# Designing a minibinder against a Planobispora anti-sigma factor antagonist

The target is an anti-sigma factor antagonist from Planobispora, or possibly one domain of it: MNLRFNVRARTDRVVVDVAGEIDTETALDLQDFLLTVVEQRGPRLVVKLSQVTFMDFTGIAALLHVRTATRFRGGDLAIIAPSRPIQLLLRAACVDQVFTLLSSDRGAIPAG

The starting design is a 73-residue minibinder with three helices: MEEVLEEFEKLVEELKRINKAMDKAIEEAEKGDDEIDERIRELFREMQEFYERMQRLYRENYFLIRAWRRLRQ

Structure prediction before any mutation:
């Protein structure tokens, strides 16, 4: 509904900018879109959350599902620029060390 | 057909309930209760189980559930 995506290709990874609210009503849309990106563009995925204004635990579940798909294909899923409330959500779910968490595009995307 | 939609709605409602319980547990954890960390882990595990059931039902019944969700908007 208010969830929007922008896909940016990099040398050996894909960055997806996500905007809007990630909740029970939109988590499947997030999952479907990201899985399609993994299938079409490859398994090294970076999800930028800087424009995400709200996320609940279904959002984390969707991202974990996508991460499993990336790792099955030999890649990984990194999260960049989560807001402070989302950072706290990830820590509360004990998944802050499961995802590669980066603070910005310049420092978040490995030099490449 | 209607049974699939009822199950999907039940799963969505359970996920909302778990999210609410998780918000409360996080609020209590900010007050320094160490046992809340274990409760948060249990709630997250339960949420993952319901989410996997919901996403599997959605994938198996994509067009029906997608049409249903559009009608709710």
């Amino acid at each position: 509904m208010n969830l929007r995506f922008n896909v940016r290709a990099r040398t050996d990874r894909v960055v997806v900018d996500v905007a809007g609210e990630i909740d029970t009503e939109t988590a499947l849309d997030l999952q479907d879109f990201l899985l399609t990106v993994v299938e079409q563009r490859g398994p090294r995925l970076v999800v930028k959350l800087s424009q995400v204004t709200f996320m609940d635990f279904t959002g984390i579940a969707a991202l974990l599902h996508v991460r499993t798909a990336t790792r099955f294909r030999g890649g990984d899923l990194a999260i960049i620029a989560p807001s402070r409330p989302i950072q706290l959500l990830l820590r509360a779910a004990c998944v802050d060390q499961v995802f590669t968490l980066l603070s910005s595009d310049r420092g978040a995307i490995p030099a490449g | 057909m209607e049974e699939v939609l009822e199950e999907f709605e039940k799963l969505v409602e359970e996920l909302k309930r778990i999210n609410k319980a998780m918000d409360k547990a996080i609020e209590e954890a900010e007050k320094g209760d160490d046992e809340i960390d274990e409760r948060i882990r249990e709630l997250f595990r339960e949420m993952q189980e319901f989410y996997e059931r919901m996403q599997r039902l959605y994938r198996e019944n994509y067009f029906l559930i997608r049409a249903w969700r559009r009608l709710r908007q």

The site is largely helical, with contributions from loops. Target Phe57, Ile60, Leu64, Ala92, Ala93 and Val95 form a hydrophobic patch, which binder Met22, Ile26 and Phe44 cover. A more polar stretch carries target Thr24, Gln31 and the acidic Glu25, Asp29 and Asp32, with the nonpolar target Leu28 among them. Every structure here is generated by a model, and every effect on binding is predicted from those structures rather than measured.

Each step mutates the current lead, meaning the best binder design so far.

Step 1. Ile26→Met, in helix 1, greatly increases predicted affinity. Both side chains lie against target Phe57 and Ala92, so the contact changes are elsewhere. Binder Lys16 now meets target Thr24, binder Asn19 hydrogen-bonds to target Thr58, and binder Ile40 reaches target Ala92, while binder Leu15 and Met47 lose target Thr58 and Ala61, respectively. Methionine is unbranched and more flexible than isoleucine, which may let the helices settle better over the site. This variant becomes the current lead.

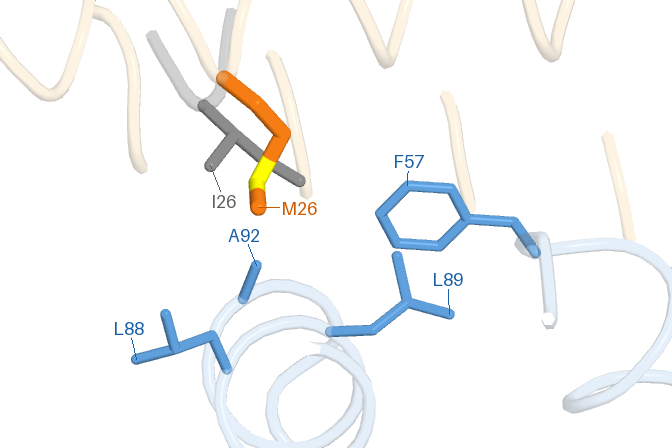
Ile26→Met beside target Phe57, Leu88, Leu89 and Ala92, with the old side chain gray, the new one orange and target residues blue. Only one of the repeated predictions is pictured each time, with dashes for its possible hydrogen bonds; some don't hold up in repeat predictions, and the text doesn't count them.

Step 2. With Gln55→Arg, in helix 2, the modelled interaction gets weaker. Glutamine hydrogen-bonds to target Gln31, whereas arginine rests against target Leu28, Gln31 and His65 without that bond. The hydrogen bond from binder Glu52 to target His65 also disappears. Touching more surface apparently does not repay the loss of well-placed polar partners, and Gln55 stays.

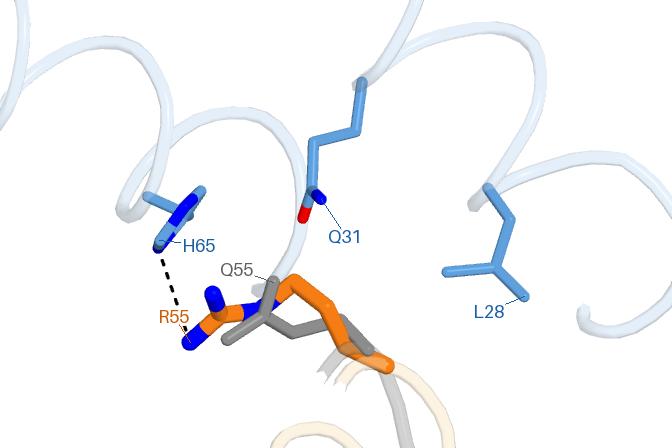
Gln55→Arg with target Leu28, Gln31 and His65.

Step 3. Arg41→Leu, in helix 2, is expected to hurt badly. Arginine contacts target Cys94, in a loop beside the hydrophobic patch. Leucine might seem suited to such a neighbor, but the variant cannot be placed reliably on the target, so there are no new contacts to explain the drop. The current lead is unchanged.

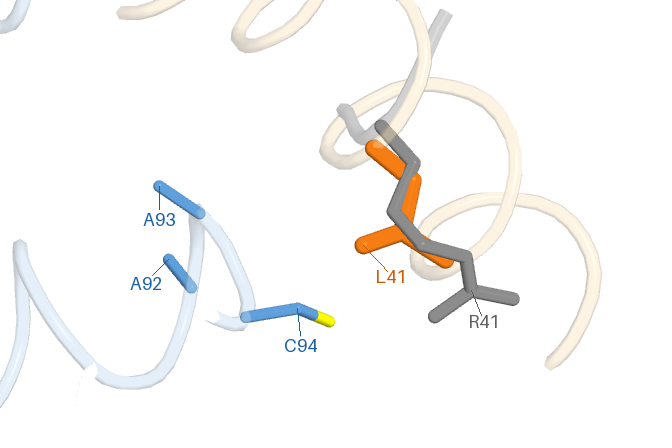
Arg41→Leu laid onto the earlier design's pose, near target Ala92, Ala93 and Cys94.

Step 4. Arg41→Leu is paired with Met47→Val, also in helix 2, and predicted affinity decreases sharply. In the current lead, binder Arg41 touches target Cys94 and binder Met47 touches target Phe57 and Thr58. How the variant would sit is uncertain. Since the leucine mutation gives a large drop by itself, this result says little about valine. Neither mutation is kept.

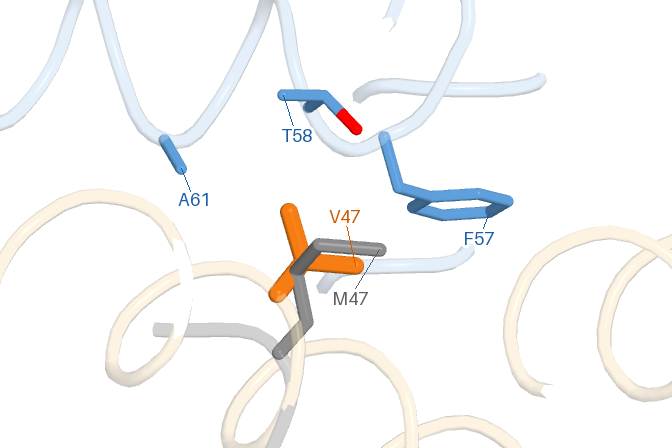
Met47→Val overlaid on the earlier design's pose, with target Phe57, Thr58 and Ala61.

Step 5. Met22→Ala, in helix 1, makes the modelled interaction stronger. Alanine still touches target Phe57 despite its much smaller size. Binder Phe44 gains contact with target Val95, while binder Met26 loses its contact with target Phe57. A methyl group may be all that is needed here, leaving the target's ring and the neighboring side chains more room. Ala22 joins Met26 in the current lead.

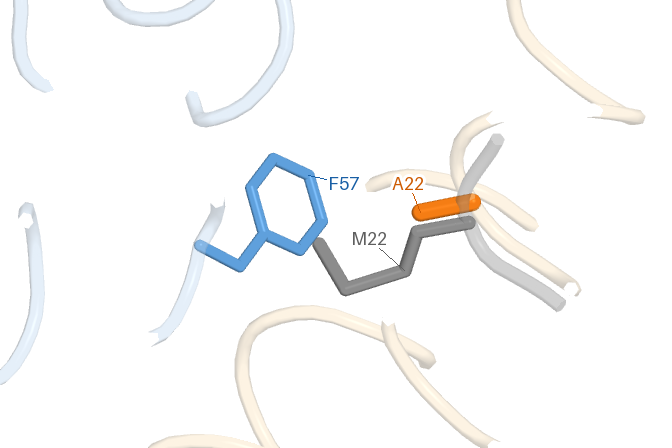
Met22→Ala next to target Phe57.

Step 6. Together, Met26→Ala and Arg41→Lys cause a large decrease in predicted affinity. Beforehand, binder Met26 lies against target Leu89 and Ala92, and binder Arg41 against target Cys94. Afterward, no dependable binding arrangement emerges. Alanine may leave a gap over the hydrophobic patch, and lysine keeps arginine's charge without its broad, flat end, but the two effects cannot be separated. Both mutations are discarded.

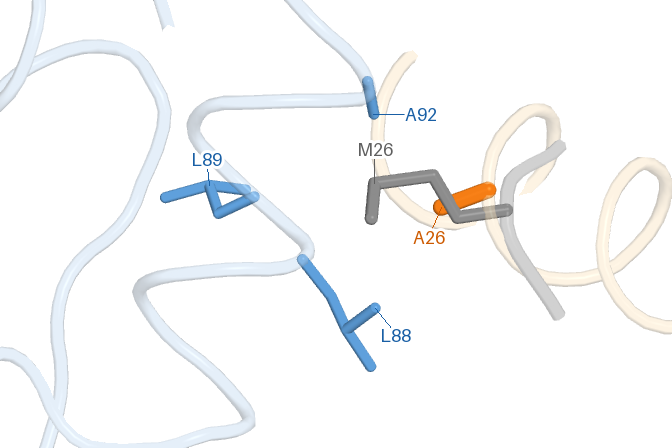
Met26→Ala placed on the earlier design's pose, beside target Leu88, Leu89 and Ala92.

Step 7. Phe8→Pro and Val12→Gln, both in helix 1, leave the modelled interaction much weaker. The original residues cover target Leu28 and Thr24, respectively, and the variant's position is unresolved. Proline is a plausible culprit, because it removes the aromatic ring and lacks the backbone NH needed for a helical hydrogen bond. It is not tested alone, however. The current lead stands.

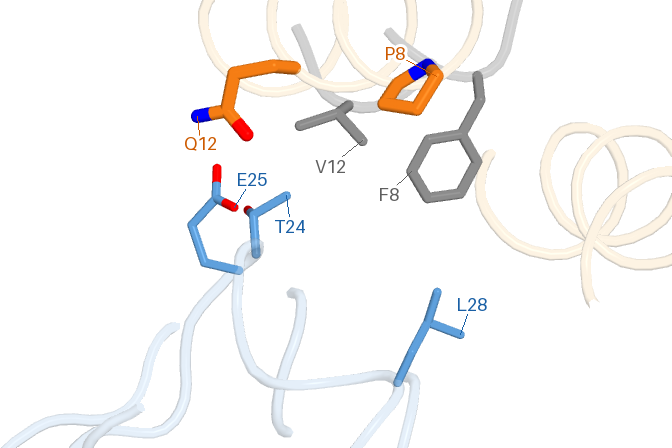
Phe8→Pro and Val12→Gln laid onto the earlier design's pose, with target Thr24, Glu25 and Leu28.

Step 8. Arg41→Leu, now made alongside the retained Ala22, greatly decreases predicted affinity. This time the complex can be inspected, and leucine touches target Cys94 just as arginine does. The losses lie farther along helix 2: binder Glu52 no longer hydrogen-bonds to target His65, and binder Tyr58 loses both its hydrogen bond and its packing with target Asp32. Arginine may therefore help position the helix as a whole, although the local contacts do not show how. Arg41 is retained.

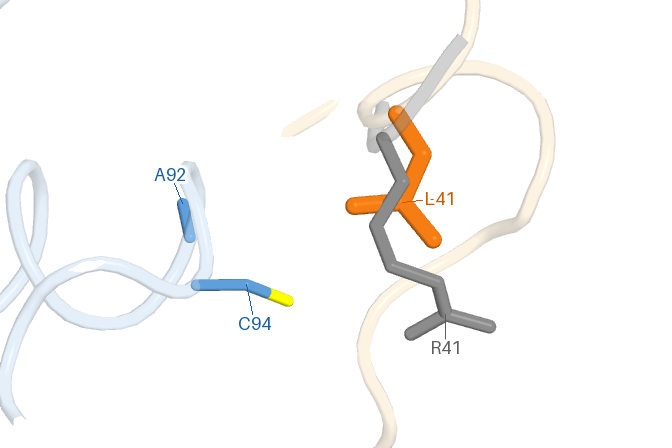
Arg41→Leu near target Ala92 and Cys94.

Step 9. Arg69→Trp, in helix 3, is expected to hurt a great deal. Arginine forms a salt bridge with target Asp29 and a hydrogen bond to the backbone of target Glu25. The variant yields no trustworthy placement, but a bulky, neutral ring cannot supply that salt bridge and probably suits this acidic surface poorly. The mutation is dropped.

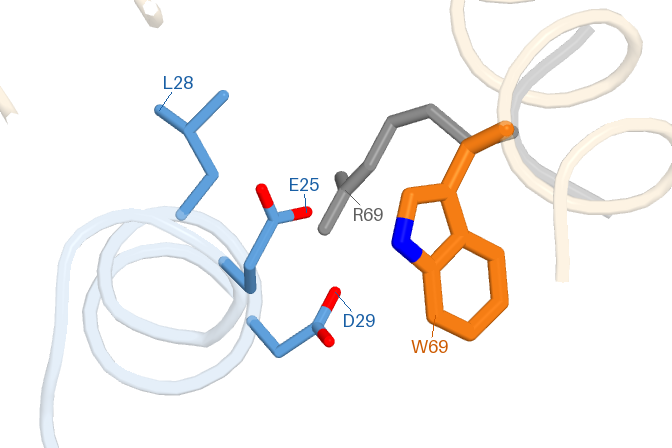
Arg69→Trp superimposed on the earlier design's pose, with target Glu25, Leu28 and Asp29.

Step 10. After Arg72→Ser, near the end of helix 3, the modelled interaction gets far weaker. This arginine pairs with target Glu25 in the starting design but has no persistent target contact in the current lead, and the serine variant cannot be positioned with confidence. The contacts do not explain the result, though longer-range attraction to the acidic stretch is one possibility. Arg72 stays.

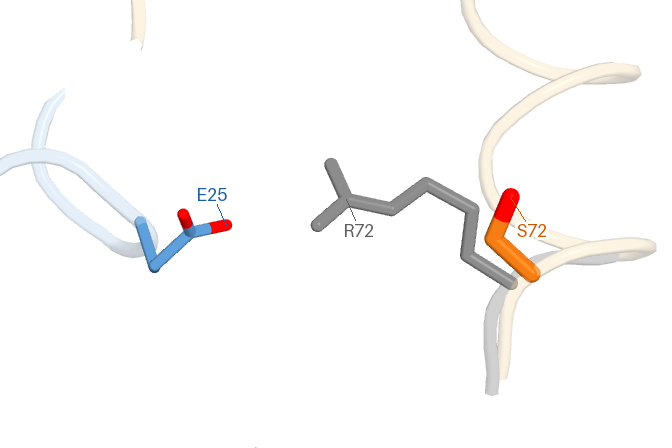
Arg72→Ser laid onto the earlier design's pose, near target Glu25.

Step 11. Val12→Lys in helix 1 comes with Gln48→Val in helix 2, and predicted affinity increases. Lysine preserves the contact with target Thr24 and adds a salt bridge to target Glu25, as its hydrocarbon stem and charged tip allow. Binder position 48 remains peripheral: glutamine grazes target Leu64, and valine grazes target Ala61 and Leu64. The salt bridge is an appealing explanation, but neither mutation is isolated, so the gain belongs to the pair. Both enter the current lead.

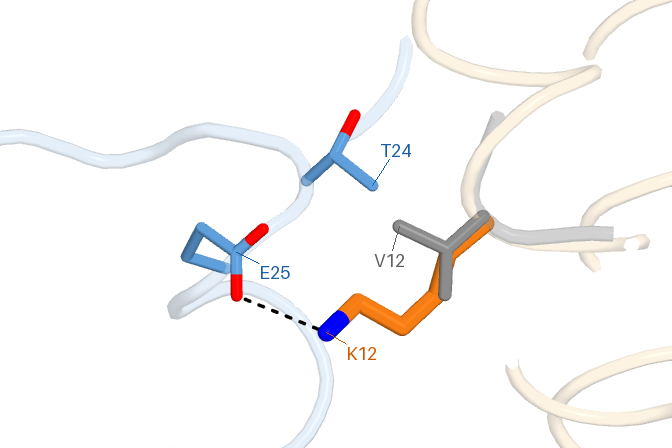
Val12→Lys with target Thr24 and Glu25.

Step 12. Combining Arg41→Leu with Gln55→Arg is expected to hurt severely. In the current lead, binder Arg41 meets target Cys94, while binder Gln55 hydrogen-bonds to target Gln31 and leans on target His65. The variant's contacts are too uncertain to read. Each mutation lowers predicted affinity alone, and there is no sign that moving the positive charge along the helix compensates. Neither is carried forward.

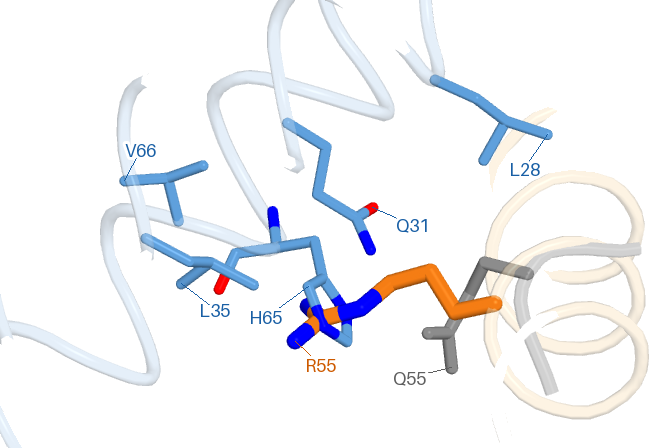
Gln55→Arg overlaid on the earlier design's pose, among target Leu28, Gln31, Leu35, His65 and Val66.

Step 13. With Arg45→Asn and Gln55→Arg, both in helix 2, predicted affinity decreases steeply. Binder Arg55 touches target Gln31 and His65 but again lacks glutamine's hydrogen bond, and binder Asn19 loses a hydrogen bond to target Thr24. Neither residue at binder position 45 engages the target consistently. Lost charge or asparagine's low helix propensity could explain why the drop exceeds that in step 2, but the current lead has also changed since then. The pair is set aside.

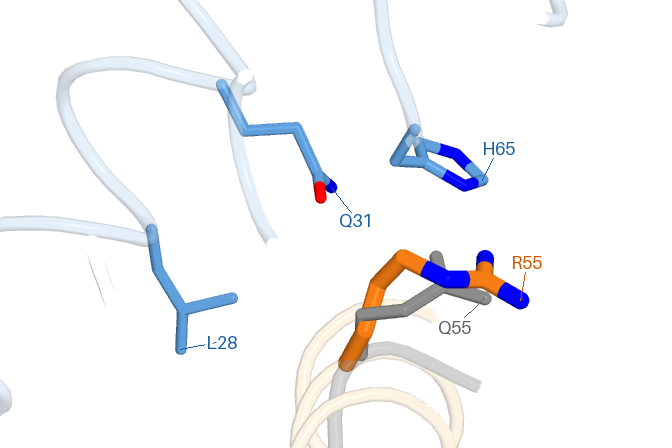
Gln55→Arg beside target Leu28, Gln31 and His65.

Step 14. Asp34→Glu and Met47→Val, both in helix 2, are together expected to help. Binder position 34 has no lasting target contact before or after, and Val47 keeps methionine's contacts with target Phe57 and Thr58. Binder Lys12 and Lys16 now lie against target Glu25, and binder Met26 regains target Phe57, although binder Asn19 gives up hydrogen bonds to target Thr24 and Asp56. The smaller valine may permit a closer fit, or glutamate may favor the helix. The result also suggests that valine is not the main problem in step 4. Both mutations join the current lead.

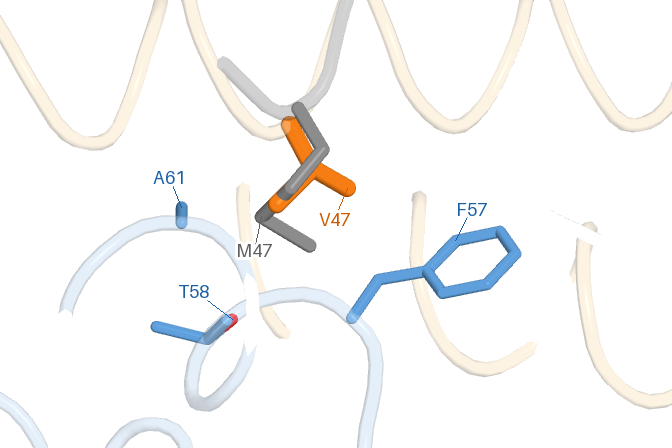
Met47→Val with target Phe57, Thr58 and Ala61.

Step 15. Asn19→Tyr, in helix 1, makes the modelled interaction much weaker. Asparagine sits against target Asp56 and hydrogen-bonds to target Thr58 and the backbone of target Phe57. No reliable complex is obtained with tyrosine. Its large ring probably cannot fit where the compact amide does or reproduce those bonds. Asn19 remains.

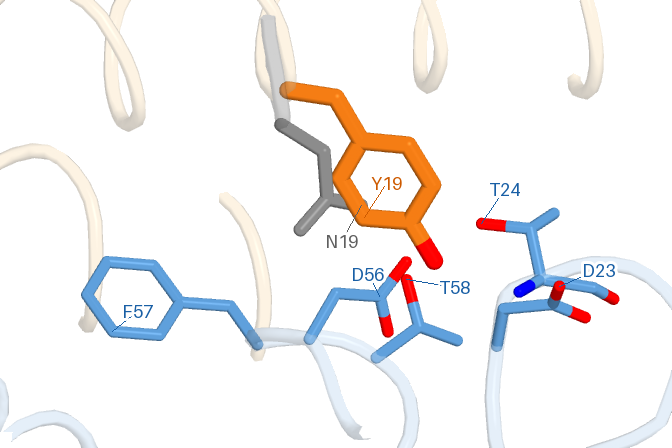
Asn19→Tyr placed on the earlier design's pose, among target Asp23, Thr24, Asp56, Phe57 and Thr58.

Step 16. Tyr62→Trp and Arg69→Ser, both in helix 3, decrease predicted affinity. Either ring at binder position 62 only brushes target Asp32. Serine loses arginine's salt bridge to target Asp29 and its hydrogen bond to the target Glu25 backbone. Binder Lys12, Met26 and Tyr58 also lose packing against target Glu25, Phe57 and Asp32, respectively. Removal of the arginine is a likely cause, consistent with step 9, though Trp62 may contribute. Neither mutation is kept.

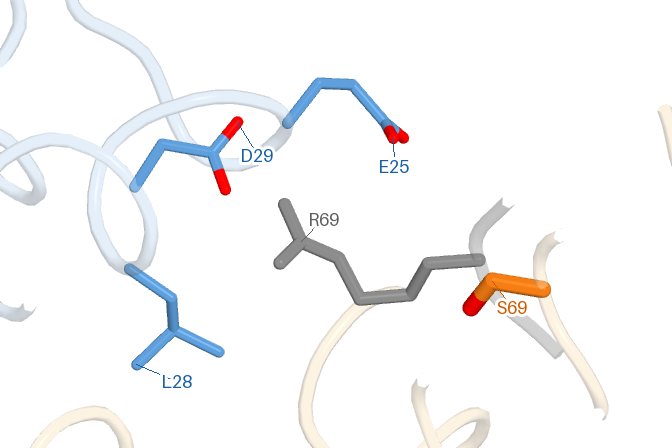
Arg69→Ser with target Glu25, Leu28 and Asp29.

The best design overall is the one from step 14, with a predicted affinity far above that of the start and a confidently modelled interface. It carries Val12→Lys, Met22→Ala, Ile26→Met, Asp34→Glu, Met47→Val and Gln48→Val.

Its sequence is: MEEVLEEFEKLKEELKRINKAADKAMEEAEKGDEEIDERIRELFREVVEFYERMQRLYRENYFLIRAWRRLRQ

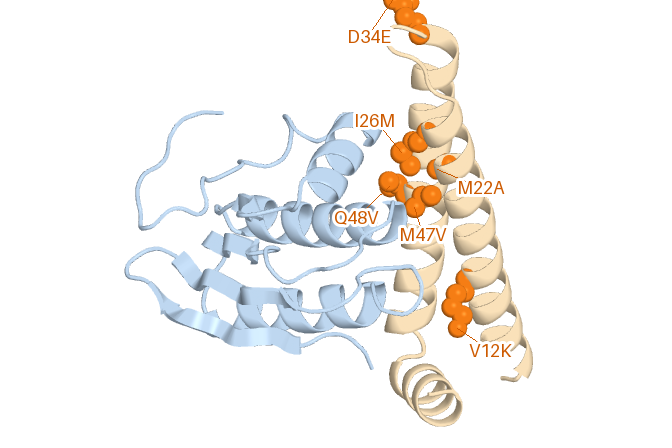
The whole final complex, with the target pale blue, the binder pale orange and the side chains that differ from the start as orange spheres.

Over the hydrophobic patch around target Phe57, the predictions favor nonpolar side chains of well-matched size. Binder Phe44 spans the patch, supported by Ile40 and a flexible Met26, while Ala22 and Val47 show that smaller residues can suffice. Binder Phe8, Tyr51, Met54 and Tyr58 cover target Leu28. The roles of these last residues, and of Phe44 and Ile40, rest on modelled contacts, since none is mutated alone.

On the polar surface, the predictions favor amides at binder positions 19 and 55, which hydrogen-bond to the target Phe57–Thr58 segment and target Gln31. They also favor positive charge facing the acids: binder Lys12 and Lys16 at target Glu25, binder Arg69 at target Asp29, and binder Arg59 at target Asp32. They argue against a bulky ring at binder position 19 or 69, arginine at 55 and, more tentatively, proline in helix 1. Finally, they favor keeping binder Arg41 and Arg72, whose tested replacements are expected to hurt far more than their sparse contacts suggest.